Q: What surface does this nanobody cover on its target, the bacterial flagellar protein FlbD?

A: It covers a largely hydrophobic patch where helices meet a short strand and nearby loops, with a few charged and polar groups among them. The structures and binding effects here are all predictions, since none of these binders has been made or tested.

Q: The target sequence is: MIRLTRLNGKEYVLNALLIESLEATPDTMITLINGKKFVIRESIPEVIHTLKEFYRDINAIKASIIQHTEIEKGGMENG

The starting nanobody is: QVQLVETGGGLVQTGGSLRLSCKASGRTAYIIFMGWFRQAPGKERDFVAKIQVILGITTYADSVKGRFTISRDNASNMVYLLMNNLKPEDTAVYYCAALDIYNLYERELGNFAYWGQGTQVTVSS

A model of the two together, with the target as the first chain:
């Protein structure tokens, strides 16, 4: 989950994995996989920085889980 | 740097099936999407399918919906394209592609920045 700021100033929590694209207009517009679009106050570099930290955290968690879980079989959902 | 290698292309008869494979190597931790594009003779490179690499959410071009399935093997960094009920118009060079977090803002070809060498699929009558 990442924190973003909508144009009205309210914070918005988004699952960053749902992001498909970014566009500058002159504010940042996020397009989600389902086609929904949001305009936020953060710049594209700020969003990319936040995503880099998010993906680092996910990869650290995934590596720890793999080390502890050798029996992942039969599951339909895998990250 | 991300390196992509496709395998599984070949010659198949109309109505037949093939499965393409793509192995990603290098700095794969920041890859968000992997996908397949194709380029038929005399045509532009066209989108076929993509998958969000963690959630497994898939998107298909209308021309392949119901016939093609993209899937991912988390353990091996492999992405597959299962192509069923192949038609002569599916004949093309198929390219594996990847998009990482640095590629999210608009570029050509759906923001995909890393490409394989391509594998030929030929569907005969």
């Amino acid at each position: 989950m990442i924190r973003l700021t909508r144009l009205n100033g309210k914070e918005y929590v988004l699952n960053a994995l749902l992001i498909e694209s970014l566009e500058a207009t002159p504010d940042t517009m996020i397009t989600l996989i389902n086609g929904k679009k949001f305009v936020i106050r953060e710049s594209i570099p700020e969003v990319i920085h936040t995503l880099k930290e998010f993906y680092r955290d996910i990869n650290a968690i995934k590596a720890s889980i793999i080390q502890h879980t050798e029996i992942e079989k039969g599951g339909m959902e895998n990250g | 740097q991300v390196q992509l290698v496709e395998t599984g292309g070949g010659l198949v008869q109309t109505g037949g099936s093939l499965r393409l494979s793509c192995k990603a190597s290098g700095r794969t931790a920041y890859i968000i999407f992997m996908g397949w594009f194709r380029q038929a003779p005399g045509k532009e490179r066209d989108f076929v399918a993509k998958i969000q690499v963690i959630l497994g959410i898939t998107t298909y071009a209308d021309s392949v919906k119901g016939r093609f399935t993209i899937s991912r093997d988390n353990a091996s960094n492999m992405v597959y394209l299962l192509m069923n009920n192949l038609k002569p118009e599916d004949t093309a060079v198929y390219y594996c592609a990847a998009l990482d977090i640095y590629n999210l803002y608009e570029r050509e070809l759906g923001n995909f920045a890393y490409w394989g060498q391509g594998t030929q699929v030929t569907v005969s009558s």

With residues numbered sequentially along each chain, not by an antibody scheme, what touches what?

A: In the binder's CDR1, Tyr30 lies against the target's Lys52 and Tyr55, and Phe33 against its Glu20 and Ile33. In CDR2, Lys50 forms a salt bridge with target Glu20, and Gln52 hydrogen-bonds to the backbone of target Leu17. In CDR3, Ile101, Tyr102 and Tyr105 cover a target helix, while Leu104 shares a backbone hydrogen bond with target Leu22. This design is the reference until a round improves on it.

Q: What does the first round, Gln52→Asn + Tyr102→Phe + Leu109→Glu, do to the binder?

A: Computed binding goes down. The shorter Asn52 loses the hydrogen bond to target Leu17 and the contact with target Ile33. Phe102 keeps target Ile48 and adds Lys52, while position 109 stays off the interface. The CDR2 loss is a plausible cause, though this round cannot separate the replacements.

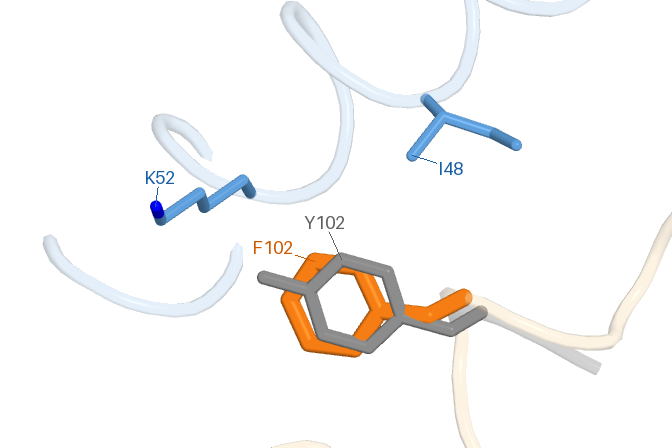
Tyr102→Phe is shown beside target Ile48 and Lys52, with the old side chain gray, the new one orange and the target's residues blue. These views use one predicted model apiece and draw its polar contacts as dashes; a bond that most other predictions lack is treated as absent in the text.

Q: What about Phe33→Tyr + Leu104→Glu + Asn111→Thr?

A: Computed binding drops, and the complex can no longer be modelled with confidence. Leu104 sits against the target's Ile19 and Leu22 in the reference, so a charge there may be costly. Phe33 is also an interface residue, whereas Asn111 only grazes the target, and the blame cannot be assigned.

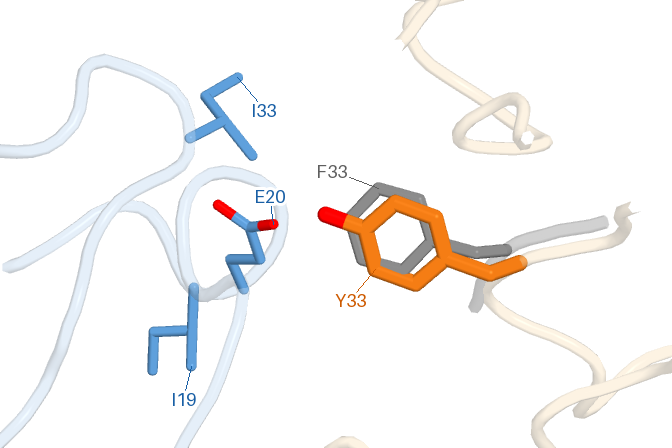
Phe33→Tyr is drawn with target Ile19, Glu20 and Ile33.

Q: How does Tyr30→Ala + Ile31→Val + Tyr102→Phe fare?

A: It lowers computed binding. Ala30 gives up the ring's contacts with target Lys52 and Tyr55, and Val31 loses a faint touch on that same tyrosine. Phe102 trades target Ile48 for Lys52, and the binder's Ile101 leaves target Leu51. Together these suggest poorer coverage of the helix.

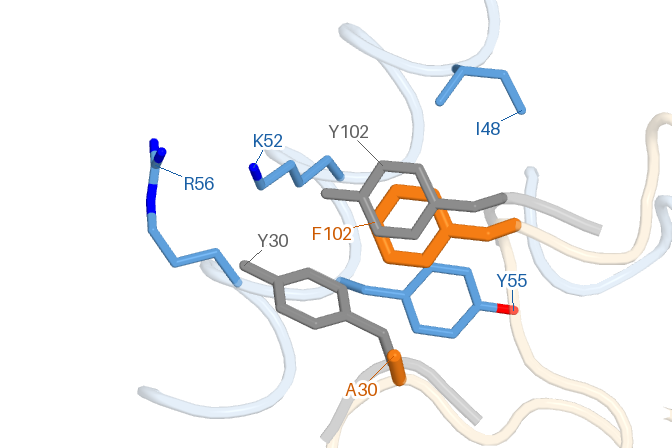
Tyr102→Phe and Tyr30→Ala appear with target Ile48, Lys52, Tyr55 and Arg56.

Q: And Gln52→Asn by itself?

A: Computed binding goes down, with no reliable placement of the binder. Asparagine carries the same amide on a chain one carbon shorter. The likely inference is that glutamine's length helps it bond to the backbone of target Leu17 while also lying against target Ile33.

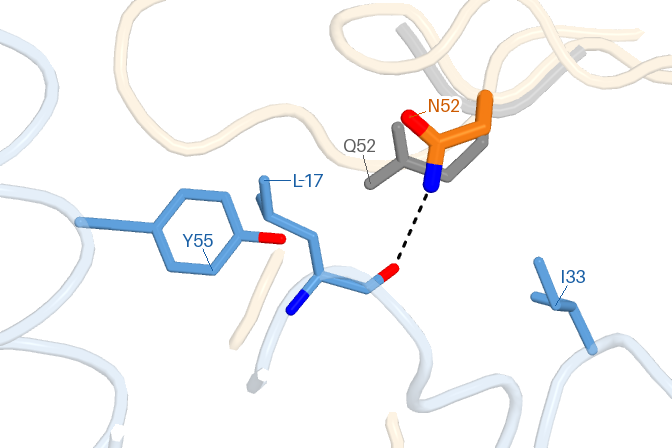
Gln52→Asn is shown near target Leu17, Ile33 and Tyr55.

Q: What happens with Leu104→Tyr?

A: Computed binding falls, and the prediction does not settle on a convincing complex. Leucine rests against the target's Ile19 and Leu22 while its backbone pairs with the strand. A long, rigid ring with a polar tip may fit that arrangement poorly.

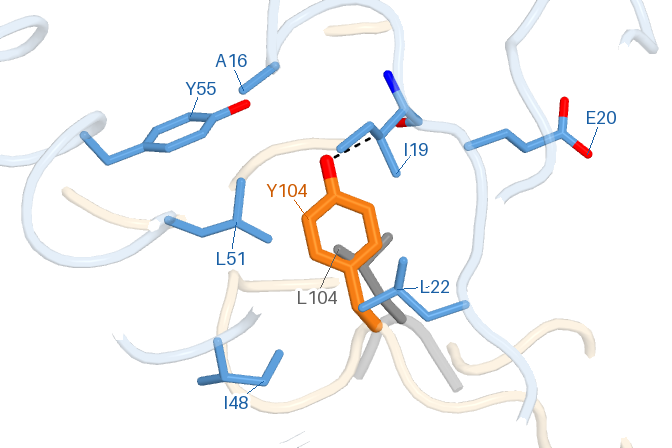
Leu104→Tyr is drawn among target residues including Ile19, Leu22, Ile48 and Leu51.

Q: The next round is Arg27→Asp + Lys50→His + Val53→Ser. What follows?

A: A decrease in computed binding. His50 makes a hydrogen bond to target Glu20 where lysine made a salt bridge, and histidine is usually uncharged, so the attraction is probably weaker. Asp27 stays clear of the target and Ser53 just brushes its Tyr55. New contacts elsewhere, including a hydrogen bond from the binder's Gln52 to target Tyr55, do not compensate.

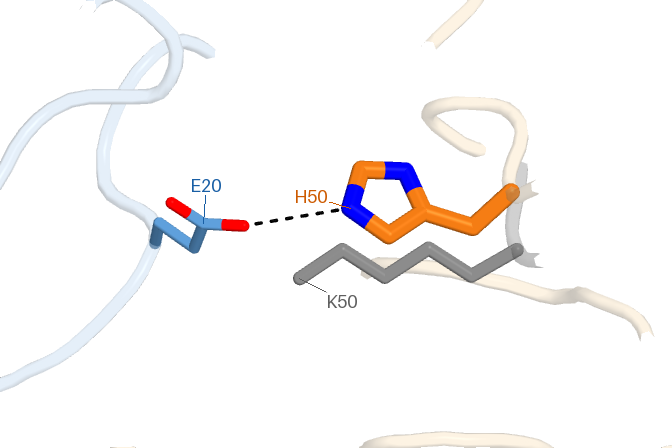
Lys50→His is shown with target Glu20.

Q: What does Tyr30→Ala do alone?

A: Computed binding goes down. Alanine's methyl group makes no lasting contact where the ring covered target Lys52 and Tyr55. The binder also shifts, with its Tyr102 moving from target Ile48 to Lys52, so Tyr30 seems to help seat it on the helix.

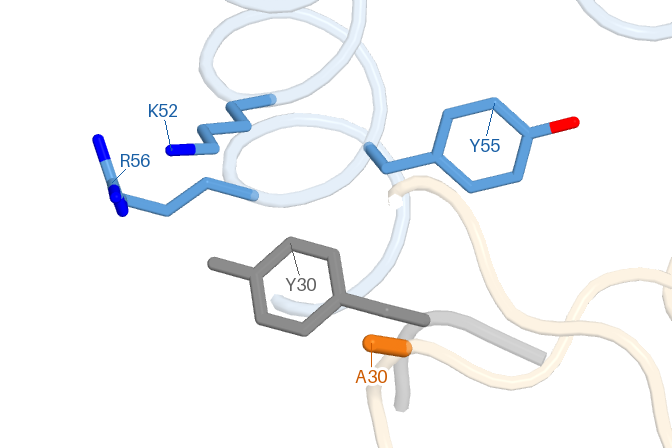
Tyr30→Ala appears beside target Lys52, Tyr55 and Arg56.

Q: How about Leu104→Met?

A: This reduces computed binding. Methionine keeps the backbone bond and the contacts with target Ile19 and Leu22, and extends to Glu20, Ser21 and Leu51, so the contacts do not explain the decline. Leucine's compact, branched shape may simply fit better than a flexible chain.

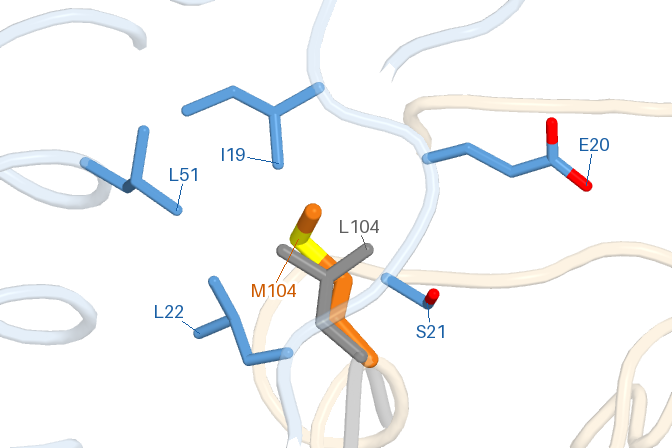
Leu104→Met is drawn with target Ile19, Glu20, Ser21, Leu22 and Leu51.

Q: What comes of Ile32→Val + Thr58→Pro + Glu106→Leu?

A: Computed binding goes up, and all three carry forward into a new reference. Val32 touches target Tyr55 as isoleucine did, and binder positions 58 and 106 make no regular contact before or after. The binder's Gln52 gains the hydrogen bond to target Tyr55, while Leu104 leaves target Ile19. That bond also occurs in less favored designs, so the contacts give no clear reason for the gain.

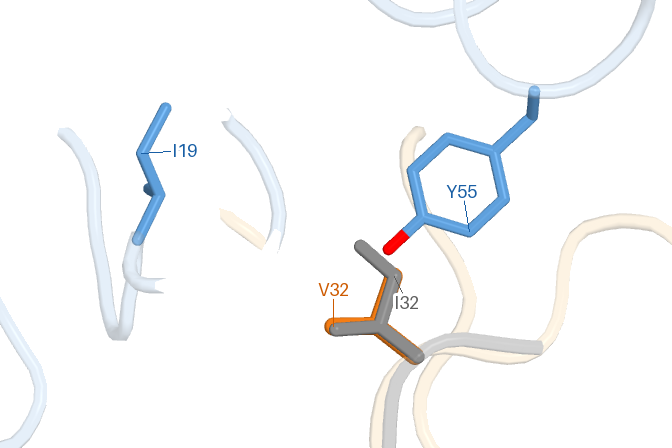
Ile32→Val is shown near target Ile19 and Tyr55.

Q: From there, what about Ala29→Asp + Gln52→Asn + Ile54→Phe?

A: Computed binding declines. Asp29 turns a glancing contact with target Asn59 into packing and a backbone hydrogen bond, and Phe54 covers target Leu17, Tyr55 and Ile58 as isoleucine did. Asn52 keeps the bond to target Leu17 this time but loses Ile33 and Tyr55. Since it was unfavorable alone, it is the leading suspect.

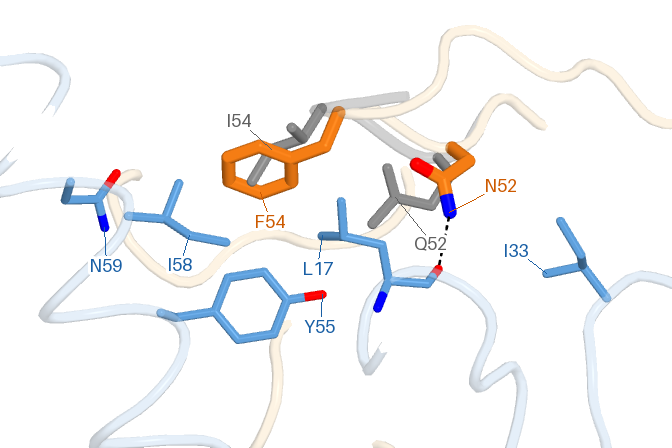
Ile54→Phe and Gln52→Asn appear with target Leu17, Ile33, Tyr55, Ile58 and Asn59.

Q: And Ile101→Ala + Leu104→Phe + Tyr105→Leu?

A: Computed binding goes down sharply, leaving no trustworthy model of the complex. Alanine removes most of the side chain that covered target Leu51, Lys52 and Tyr55. Phe104 puts a ring where tyrosine was already disfavored, and Leu105 replaces the ring that met target Glu23 and Ile44. Any of these could contribute.

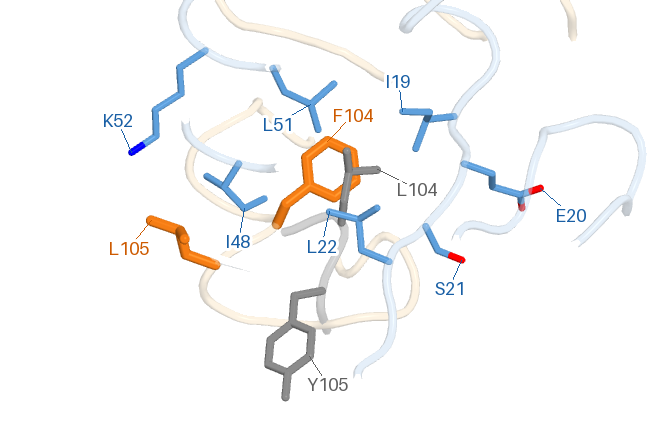
Leu104→Phe and Tyr105→Leu are drawn with target residues including Ile19, Leu22, Ile48 and Leu51.

Q: What is the result of Tyr102→Arg + Leu104→Gly + Tyr105→Val?

A: A large fall in computed binding. Arg102 leaves target Ile48 for Lys52, bringing like charges near each other. Gly104 loses both the packing and the backbone bond with target Leu22, and Val105 meets target Ser21 instead of Glu23 and Ile44. The binder shifts, consistent with CDR3 losing its hydrophobic footing.

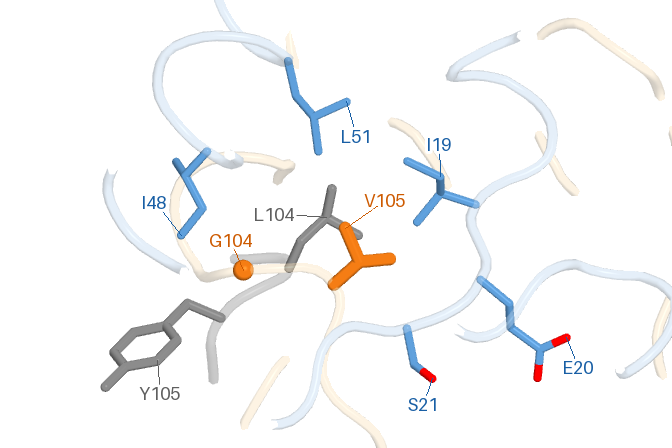
Tyr105→Val and Leu104→Gly are shown with target Ile19, Glu20, Ser21, Ile48 and Leu51, the old binder laid onto the new pose.

Q: What does Tyr102→Trp do?

A: It raises computed binding and becomes part of the reference. Tryptophan keeps the contact with target Ile48 and adds Lys52, whose long carbon chain can lie against a ring. Phenylalanine reached both in the first round, so any advantage over it may lie in tryptophan's broader face. The gain comes even though the binder's Gln52 loses its bond to target Tyr55.

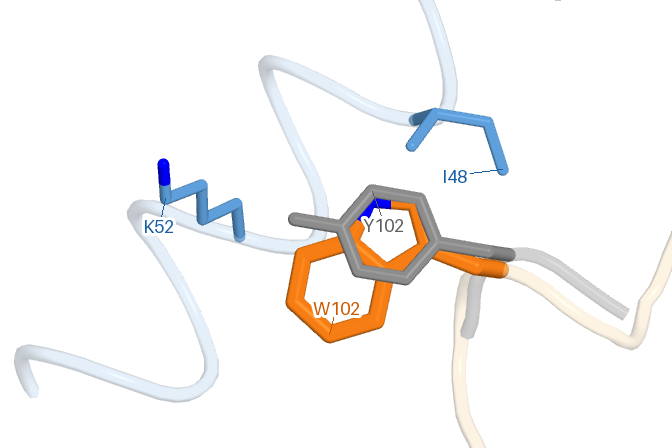
Tyr102→Trp appears beside target Ile48 and Lys52.

Q: How does Tyr30→Asn compare?

A: Computed binding goes down. Like alanine, asparagine fails to keep hold of target Lys52 and Tyr55, and contacts gained elsewhere do not make up for it. A small polar group appears to be no substitute for the ring's broad surface.

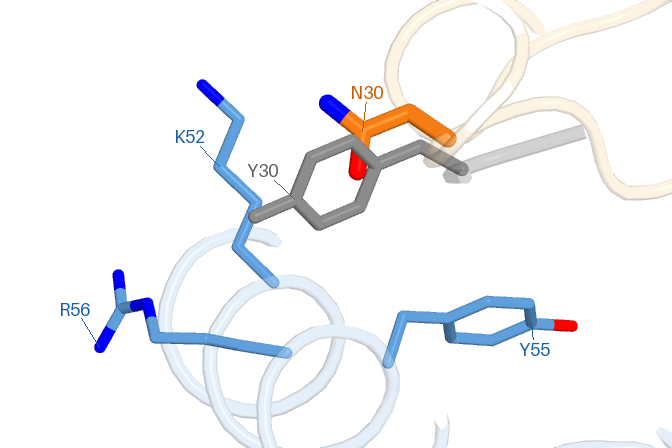
Tyr30→Asn is drawn with target Lys52, Tyr55 and Arg56.

Q: What about Ala29→Leu + Tyr30→Asp + Tyr105→His?

A: The combination weakens computed binding. Asp30 forms a salt bridge with target Lys52 but gives up the ring's packing there and on Tyr55. Leu29 loses the backbone bond to target Asn59, and His105 keeps target Ile44 but not Glu23. The new charge pair is not enough to offset the accompanying changes.

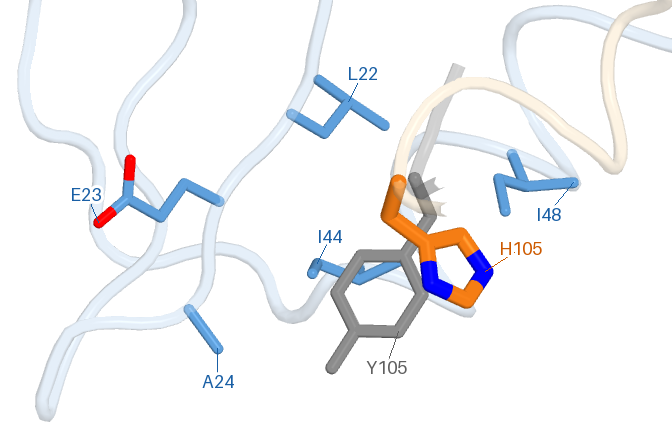
Tyr105→His is shown with target Leu22, Glu23, Ala24, Ile44 and Ile48.

Q: And Tyr105→Gln?

A: Computed binding stays about level, so the reference keeps tyrosine. Glutamine still touches target Ile44 and lets go of Glu23. That suggests neither the ring nor its contact with the glutamate matters much here.

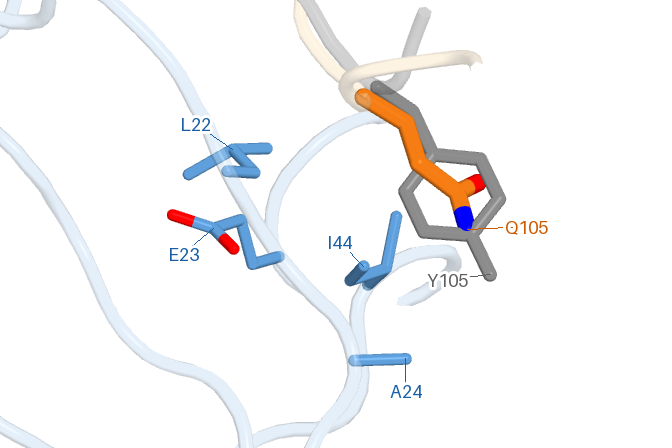
Tyr105→Gln appears near target Leu22, Glu23, Ala24 and Ile44.

Q: What happens with Ile54→Lys + Tyr105→Pro + Asn111→Gly?

A: Computed binding goes up, and the three replacements join the reference. Lys54 retains the contacts with target Leu17, Tyr55 and Ile58, and adds a hydrogen bond to Asn59, as suits a carbon chain with a polar tip. Pro105 meets target Ile44 and Ile48 instead of Glu23 and Ile44, and may stiffen the loop. Gly111 drops a faint contact with the target's strand. Elsewhere, Leu104 regains target Ile19 and Val32 leaves target Tyr55. No single replacement can take the credit.

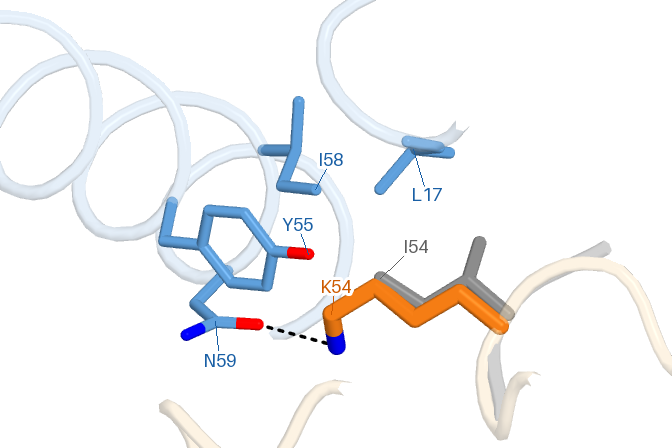
Ile54→Lys is drawn with target Leu17, Tyr55, Ile58 and Asn59.

Q: How does Ala29→Leu + Ile31→Phe + Arg107→Phe turn out?

A: Computed binding drops steeply. Leu29 keeps the backbone bond to target Asn59 and adds side-chain contact, while Phe31 only skims target Tyr55, as isoleucine did. Phe107 settles on target Glu20 and Ser21, where arginine had just grazed Glu23. Covering polar groups with a nonpolar ring may be costly, but the contacts do not account for so large a loss.

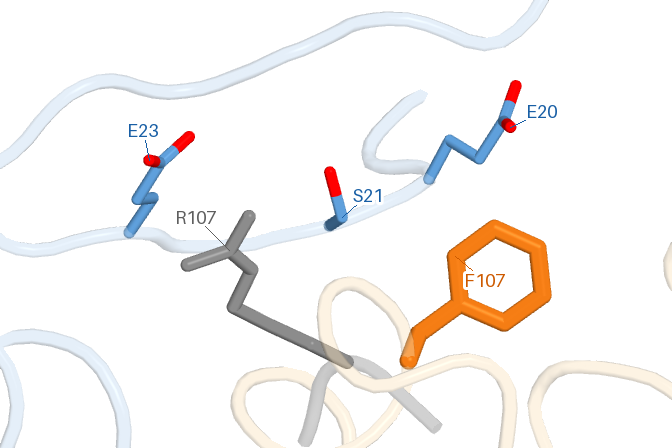
Arg107→Phe is shown with target Glu20, Ser21 and Glu23.

Q: And Tyr30→Phe + Trp102→Tyr + Leu104→Trp?

A: Computed binding goes down by a wide margin. Phe30 preserves the contacts with target Lys52 and Tyr55, but Tyr102 undoes an earlier gain and loses target Lys52. Trp104 spreads across the target's strand and onto Leu51, trading the backbone bond with Leu22 for a hydrogen bond to the backbone of Glu20. The binder's Phe33 also loses target Ile33. The bulky ring plausibly disturbs the strand pairing, though its share is not isolated.

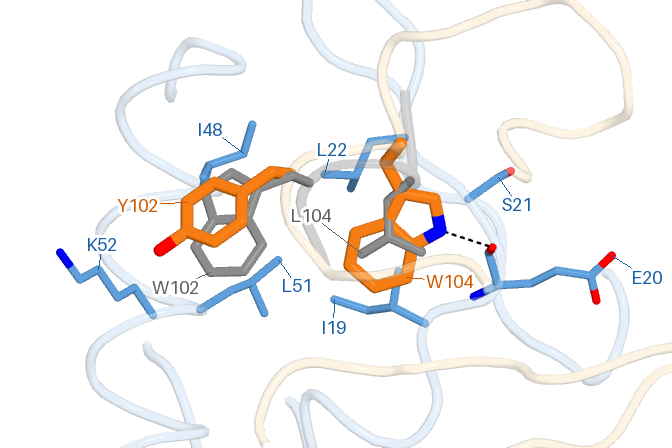
Leu104→Trp and Trp102→Tyr appear with target residues including Glu20, Leu22, Ile48 and Lys52.

Q: Which design is best overall?

A: The one carrying Ile32→Val + Ile54→Lys + Thr58→Pro + Tyr102→Trp + Tyr105→Pro + Glu106→Leu + Asn111→Gly. Its computed binding is far above the starting nanobody's, and its interface is predicted with confidence.

Its sequence is: QVQLVETGGGLVQTGGSLRLSCKASGRTAYIVFMGWFRQAPGKERDFVAKIQVKLGIPTYADSVKGRFTISRDNASNMVYLLMNNLKPEDTAVYYCAALDIWNLPLRELGGFAYWGQGTQVTVSS

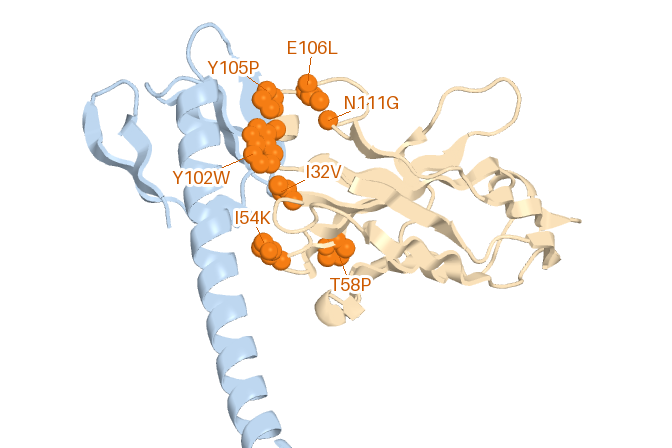
The whole final complex is shown with the target pale blue, the binder pale orange and the side chains that differ from the start as orange spheres.

Q: What does this target want from a binder?

A: The predictions favor broad hydrophobic cover of the helix bearing the target's Ile48, Leu51, Lys52 and Tyr55, supplied by the binder's Tyr30, Ile101 and Trp102. At binder position 104 they favor leucine, resting on target Ile19 and Leu22 with its backbone paired to the strand. Every alternative there comes with lower computed binding, although only tyrosine and methionine appear alone.

In CDR2 they favor glutamine at 52 for the backbone of target Leu17. With less direct evidence, they favor lysine at 50 for target Glu20, and lysine at 54 to cross a hydrophobic patch and reach target Asn59. Binder position 105 is more tolerant, with tyrosine, glutamine and proline all meeting target Ile44.

The predictions argue against small residues at binder position 30, shortening Gln52, and rings or other departures from leucine at 104. They also warn against judging by contacts alone, since a side chain can touch more of this target and still lower computed binding.